The target is the molybdopterin synthase sulfur carrier subunit from Acidobacteriota.

Target sequence: MRVQVLFFGVLRDLVGRASETLELDEDATVADVLEHYQSRIPKIREMLPSLALSVNQHYSGPGAVLGNGDEVALLPPVSGGACR

Starting nanobody, numbered sequentially along the chain: QVQLQESGGGLVQAGGSLRLSCAASGGTFTDYNMGWFRQAPGKEREFVAASDWSGKISYYADSVRGRFTISRDNAKNTVYLEMNSLKPEDTAVYYCAALRVTSPDLLAESEYSFWGQGTQVTVSS

Computed backbone of the complex, before any changes:
């Protein structure tokens, strides 16, 4: 199945692209996508606890199963606890 | 140090199917993402498909998407390219290549460190 992955903020710089088109096995999850990118770019592994994930513009967890044509966004952490 | 050997090339009629195999020896196979490239006579070598180390994530050139399928068998240290609905424009030498998993771009020919010798695929009309 085919999914599009979108990168925002620092992730665009680390991956070098704003988006990529992946082919995945049936029953692939957001976690499978994350594992792929952390293997390529070890710094992403350090960010994983802080990343927000969305599928088709809805926040999702890493266990979400993907379907054909889905759009996965990797959202870097926002300033939450720093001043204000 | 990984060494790659392609097999399965040959002559096939348009609309036919062919499966290429690439056996890896030496090194640790799961340290590598695997790719297929091809070079037609008089043209530059171009990306065809890539499989990540786990075999769960694949990339395809637009010209082959929906017709070709890359897969890998980590137990056999082998990557495959199943080619269906073959067209005369698919005629080329097909190369298997290996890219370290920490390299950032599976589509970039220059990132691939190890290459096979190539296998000829000829699609007749």
């Amino acid at each position: 199945m085919r999914v599009q992955v979108l990168f925002f903020g620092v992730l665009r710089d680390l991956v070098g692209r704003a988006s990529e088109t992946l082919e995945l096995d049936e029953d692939a999850t957001v976690a499978d996508v994350l594992e792929h990118y952390q293997s390529r770019i070890p710094k992403i592994r350090e960010m994983l606890p802080s990343l927000a994930l969305s599928v088709n513009q809805h926040y999702s967890g890493p266990g979400a199963v993907l379907g054909n044509g889905d759009e996965v966004a990797l959202l870097p952490p926002v300033s939450g606890g720093a001043c204000r | 140090q990984v060494q790659l050997q392609e097999s399965g090339g040959g002559l096939v009629q348009a609309g036919g199917s062919l499966r290429l195999s690439c056996a890896a020896s030496g090194g640790t196979f799961t340290d590598y993402n695997m790719g297929w490239f091809r070079q037609a006579p008089g043209k530059e070598r171009e990306f065809v498909a890539a499989s990540d180390w786990s075999g769960k994530i694949s990339y395809y050139a637009d010209s082959v998407r929906g017709r070709f399928t890359i897969s890998r068998d980590n137990a056999k240290n082998t990557v495959y390219l199943e080619m269906n609905s073959l067209k005369p424009e698919d005629t080329a030498v097909y190369y298997c290549a290996a890219l370290r998993v920490t390299s950032p771009d599976l589509l970039a020919e220059s990132e691939y460190s190890f290459w096979g010798q190539g296998t000829q695929v000829t699609v007749s009309s």

All structures and binding outcomes here are computed predictions, not experimental measurements.

## Variant 1: I57V

In the binder's CDR2, I57 rests against target strand residues L22 and L24 and helix residue H36. With I57V, the modelled interface improves, and the edit is kept. Valine reaches the same residues with one carbon fewer. It may fit more comfortably, though the contacts alone do not explain the gain.

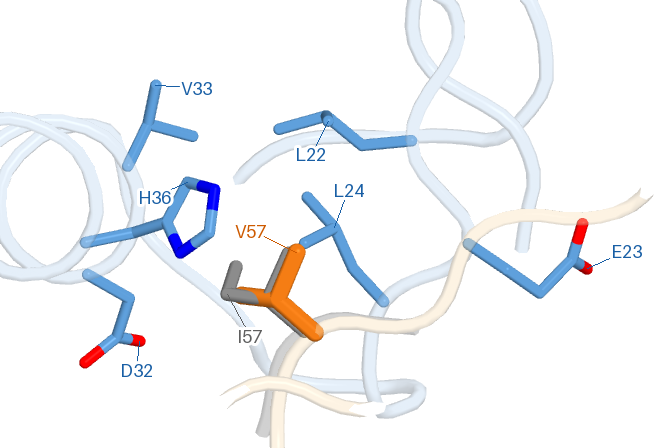
I57V, with the old side chain gray, the new one orange, and target residues including L22, L24 and H36 blue. Each close-up shows one of several predicted models, with close polar atoms joined by dashes; the text goes by what most predictions agree on, which may be fewer bonds.

## Variant 2: S103D/P104D

This pair puts aspartates in CDR3, where S103 grazes target R40 and the backbone of P104 hydrogen-bonds to it. The modelled interface deteriorates sharply, and both edits are dropped. The binder can no longer be placed reliably. Acids beside an arginine look attractive, but losing proline's rigidity or crowding negative charge next to binder D105 may disturb the loop.

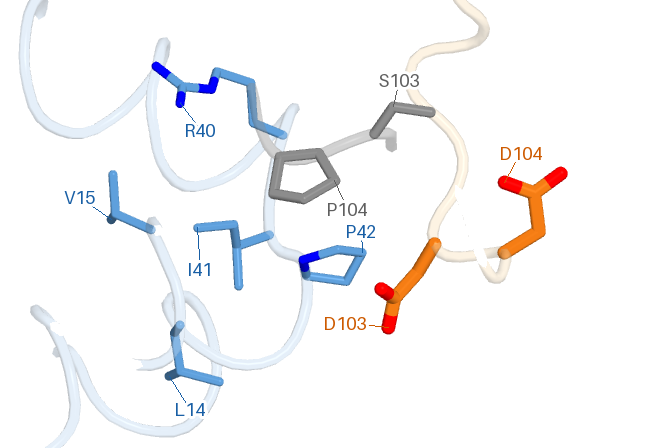
S103D/P104D overlaid on the earlier pose, near target R40, I41 and P42.

## Variant 3: P104L

P104L changes only the proline whose backbone bonds to target R40. The modelled interface deteriorates, so proline stays. Leucine keeps that bond and adds contact with target I41, but binder L106 loses touch with target H36. Proline's ring restricts the backbone, which probably helps position its neighbours.

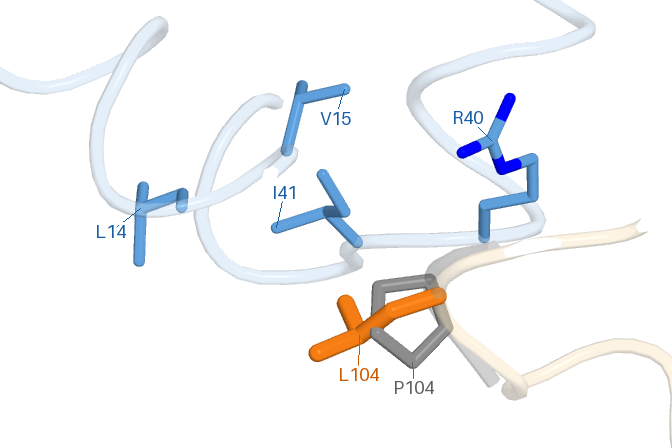
P104L beside target L14, V15, R40 and I41.

## Variant 4: W53R

W53R replaces a CDR2 tryptophan that lies against, and hydrogen-bonds to, S39 on the target helix. The modelled interface deteriorates greatly, and the edit is discarded. No dependable binding arrangement emerges. A flexible, charged arginine may be a poor substitute for a flat ring at this spot.

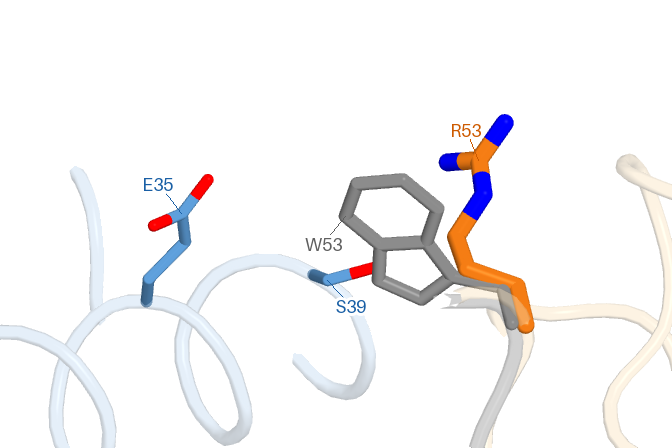
W53R with target E35 and S39.

## Variant 5: S103N/L107V

These edits fall in CDR3, where S103 brushes target R40 and L107 leans on target loop residue R17. Relative to the best design so far, the modelled interface deteriorates, and neither is kept. N103 stays at the fringe of R40, while V107 hardly reaches R17. Valine's shorter reach is a plausible cause, although the two effects cannot be separated.

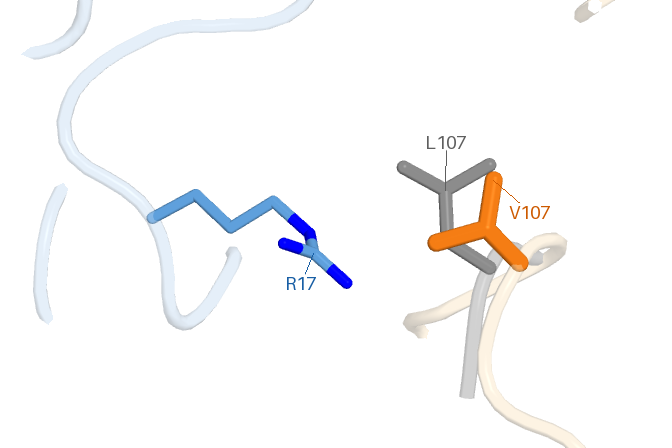
The L107V edit beside target R17.

## Variant 6: P104D/D105A

Here the edits replace binder P104, backbone-bonded to target R40, and binder D105, which forms a salt bridge with target R17 while sitting near the like-charged target E20. The modelled interface deteriorates severely, and the pair is set aside. The binder's position becomes uncertain. Alanine cannot form the salt bridge and aspartate lacks proline's constraint, so either edit could be responsible.

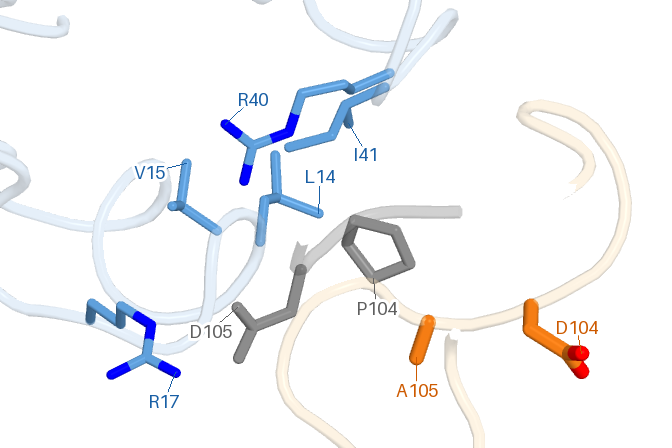
P104D/D105A overlaid on the earlier pose, near target R17, R40 and I41.

## Variant 7: K56Y/L107R

In the best design so far, CDR2 residue K56 only skims target E23, L24, D25 and D32, while binder L107 lies against target R17. With K56Y/L107R, the modelled interface deteriorates steeply, and both edits are rejected. There is no trustworthy pose to inspect. Charge may matter, since one edit removes a positive group from an acidic patch and the other puts one beside an arginine.

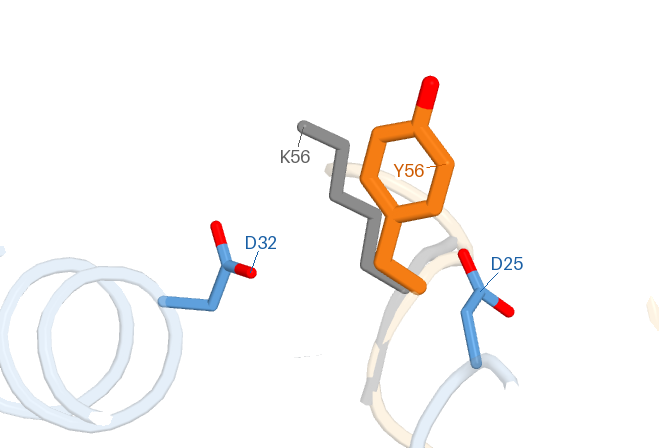
K56Y overlaid on the earlier pose, with target D25 and D32.

## Variant 8: S103Q/L107D

S103Q lengthens the binder side chain at the edge of target R40, and L107D puts an acid where leucine meets target R17. The modelled interface deteriorates by a wide margin, so neither is retained. The prediction settles on no clear placement. Arginine has a hydrocarbon stem as well as a charged tip, and short, polar aspartate may cover that stem poorly. S103Q could also contribute.

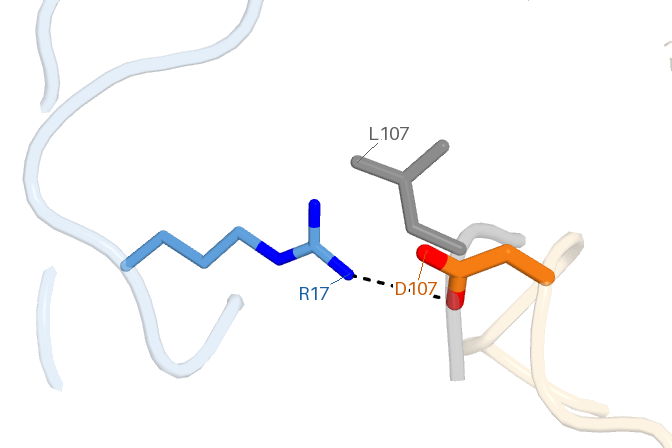
The L107D edit next to target R17.

## Variant 9: D105N

D105N keeps the shape but removes the charge of the binder residue that pairs with target R17 near target E20. The modelled interface deteriorates drastically, and aspartate stays. Even this small chemical change leaves the binder without a reliable position. The attraction to R17 appears to matter much more than any repulsion from E20.

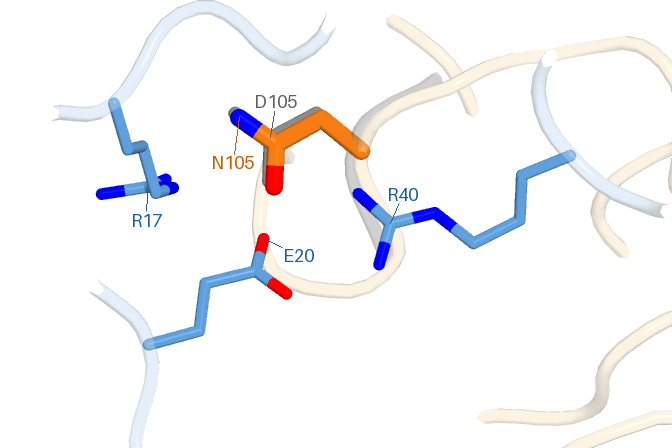
D105N overlaid on the earlier pose, with target R17, E20 and R40.

## Variant 10: W53Y/T102Q

Binder W53 touches and hydrogen-bonds to target S39, while T102 in CDR3 makes only glancing contact with target S39, R40 and P42. With W53Y/T102Q, the modelled interface improves, and both edits join I57V. Y53 still rests on S39, without the hydrogen bond, and the longer Q102 settles against P42. An aromatic ring may be enough at 53 while glutamine adds surface, but neither edit can be credited alone.

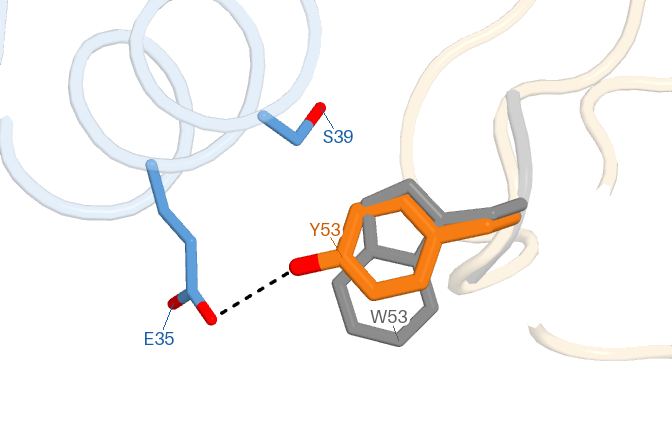
The W53Y edit with target E35 and S39.

## Variant 11: S58P/L107Y

These edits alter CDR2 residue S58, whose backbone hydrogen-bonds to the backbone of target strand residue E23, and binder L107, which lies on target R17. The modelled interface deteriorates sharply, and the pair is dropped. No convincing complex is predicted. Proline lacks an amide hydrogen and fits strands poorly, so it could disrupt the backbone pairing.

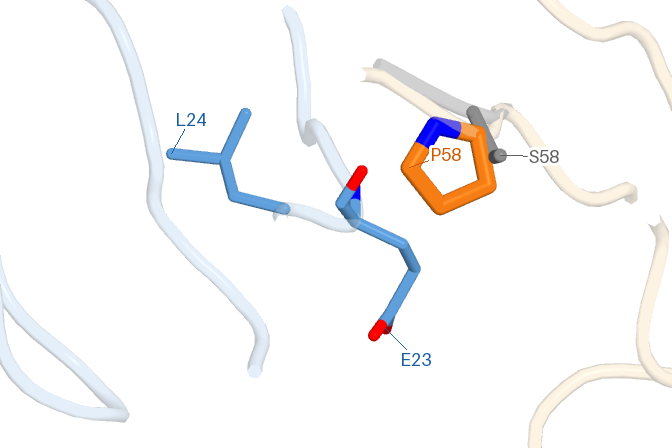
S58P overlaid on the earlier pose, with target E23 and L24.

## Variant 12: L107Y

L107Y now comes alone, replacing the leucine against target R17. The modelled interface is essentially unchanged, and the best design so far keeps leucine. Tyrosine also lies on R17. Elsewhere, binder R65 gains contact with target T21, and binder L106 loses target H36. A large ring is thus tolerated at 107, which points to S58P as the source of the previous loss.

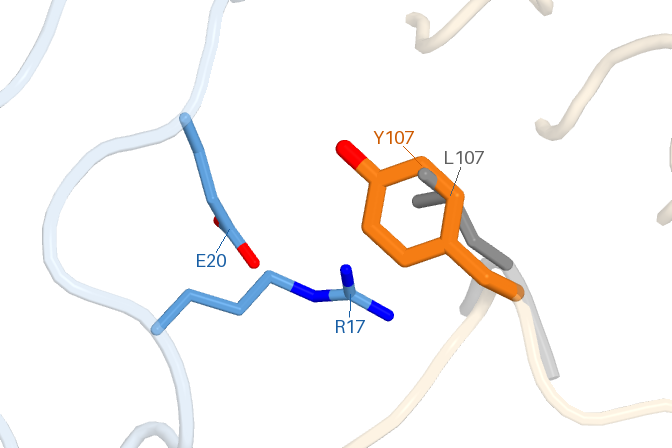
L107Y beside target R17 and E20.

## Variant 13: S58T/L106R

S58T adds a methyl group to the binder residue paired with target E23, and L106R replaces a CDR3 leucine nestled against target H36 and R40. The modelled interface deteriorates heavily, and neither edit survives. The binding geometry is left unresolved. Repulsion between the new arginine and R40 is a likely cause, though threonine's branching may play a part.

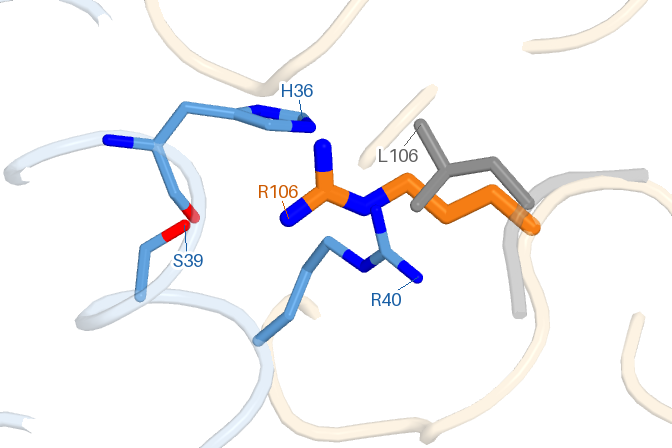
L106R overlaid on the earlier pose, with target H36, S39 and R40.

## Variant 14: K56L/V101L

Both replaced binder residues make only light contact, K56 with the target's acidic patch around D25 and D32, and V101 in CDR3 with target S39 and R40. With leucine at each, the modelled interface deteriorates greatly, and the originals stay. The binder has no well-defined placement, which such faint contacts do not explain. Longer-range attraction from the lysine, or loop shaping by the valine, might be involved.

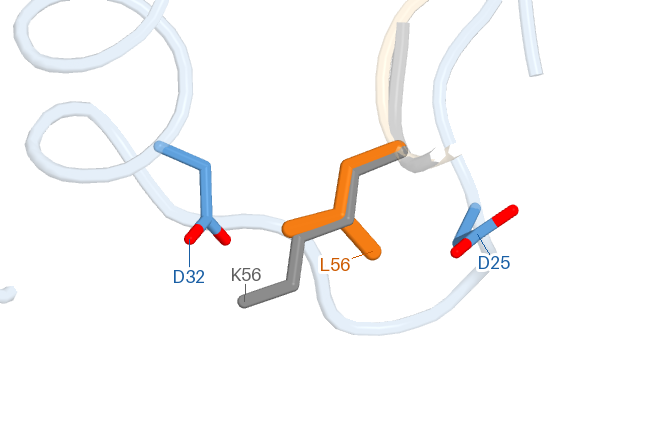
K56L overlaid on the earlier pose, with target D25 and D32.

## Variant 15: Y59V/A108V

In CDR2, Y59 hydrogen-bonds to target E20, H36 and R40 and presses against target E20, L22 and H36. In CDR3, A108 has no consistent target contact. When both become valine, the modelled interface improves, and the edits are carried forward.

V59 merely grazes target T21 and L22, and V108 just reaches target R17. Binder R65 gains contact with target T21, while binder L106 loses target H36. These contacts do not account for the gain. Perhaps a smaller residue at 59 lets the surfaces settle together, or V108 steadies its loop, but neither edit is tested alone.

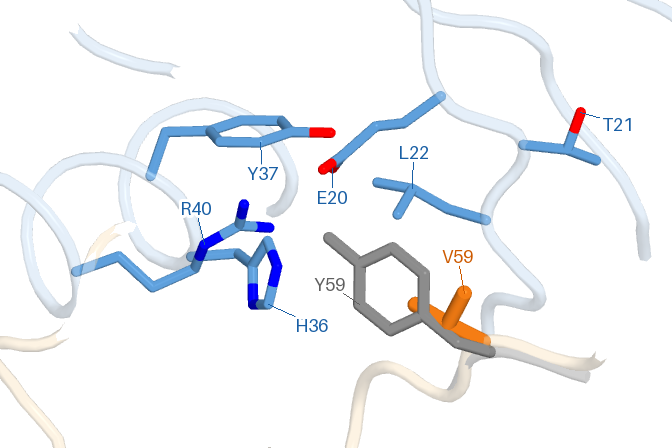
The Y59V edit among target residues including E20, T21, L22, H36 and R40.

## Variant 16: N33W

N33W puts a bulky ring in CDR1, where asparagine lightly touches target R40. The modelled interface deteriorates severely, and the edit is discarded. The binder cannot be positioned with any certainty. Tryptophan can stack on arginine, but there may be too little room for it here.

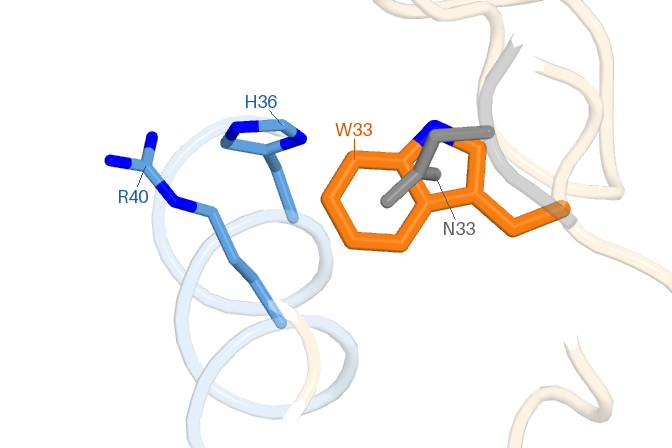
N33W near target H36 and R40.

## Variant 17: P104G

In the best design so far, P104 bonds to target R40 through its backbone and also rests on target I41. The modelled interface deteriorates with P104G, so proline remains. Glycine retains only faint contact with R40, although binder Q102 gains a backbone hydrogen bond with target S39 and binder D105 a salt bridge with R40. As with leucine here, new contacts seem unable to make up for proline's hold on the loop's shape.

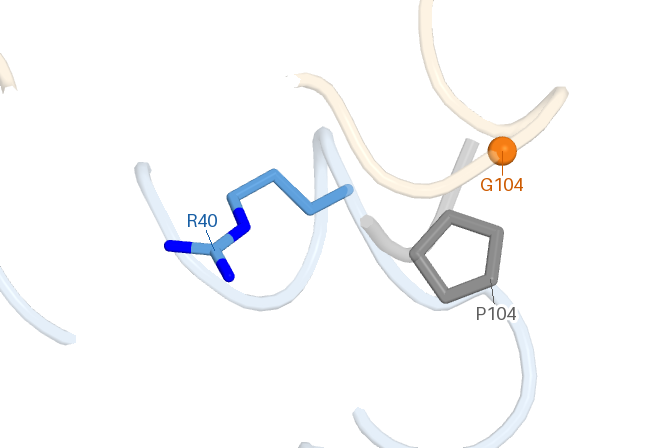
P104G beside target R40, with the old binder overlaid on the new pose.

## Variant 18: D105N/L106V

This pair neutralizes binder D105, the salt-bridge partner of target R17, and shortens binder L106, which lies against target R40. The modelled interface deteriorates steeply, and neither edit is kept. The binder shifts, leaving N105 with only passing contact to target V15, G16 and R40. V106 still meets R40, but binder P104 loses target I41. The missing salt bridge is the likelier cause, since D105N alone is similarly damaging in an earlier design.

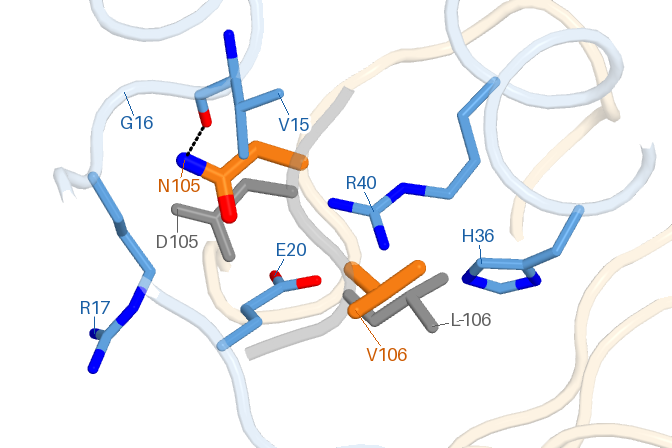
D105N/L106V among target residues including V15, G16, R17 and R40.

## What the target wants

The best design overall is variant 15, which carries W53Y/I57V/Y59V/T102Q/A108V. Its modelled interface improves greatly on the starting one and is predicted with confidence.

Final sequence: QVQLQESGGGLVQAGGSLRLSCAASGGTFTDYNMGWFRQAPGKEREFVAASDYSGKVSVYADSVRGRFTISRDNAKNTVYLEMNSLKPEDTAVYYCAALRVQSPDLLVESEYSFWGQGTQVTVSS

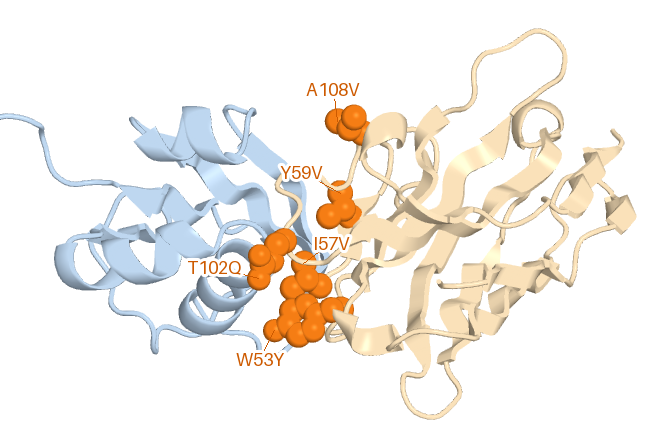
The whole final complex, with the target pale blue, the binder pale orange, and side chains that differ from the start as orange spheres.

The predictions favor a CDR2 that spans the target's strand and helix. Binder S58 pairs its backbone with target E23, a compact hydrophobic residue at binder 57 meets target L22, L24 and H36, and an aromatic ring at binder 53 covers target S39. Binder D52 hydrogen-bonds to target H36, and in the framework Y60 touches target E23 and R65 touches target R2 and T21, though these binder positions are never varied.

In CDR3, the predictions favor proline at 104 against target R40 and I41, a negative charge at 105 for target R17, leucine at 106 against R40, and a sizeable uncharged residue, leucine or tyrosine, at 107 against R17. Binder Y53 with Q102, and V59 with V108, are supported only as pairs.

The clearest things to avoid in the binder are neutralizing D105, replacing P104, and placing proline at 58, arginine at 53 or tryptophan at 33. Charged residues at 106 or 107, and replacements of K56, V101 or S103, also look unfavorable in the models, although that evidence comes only from combined edits.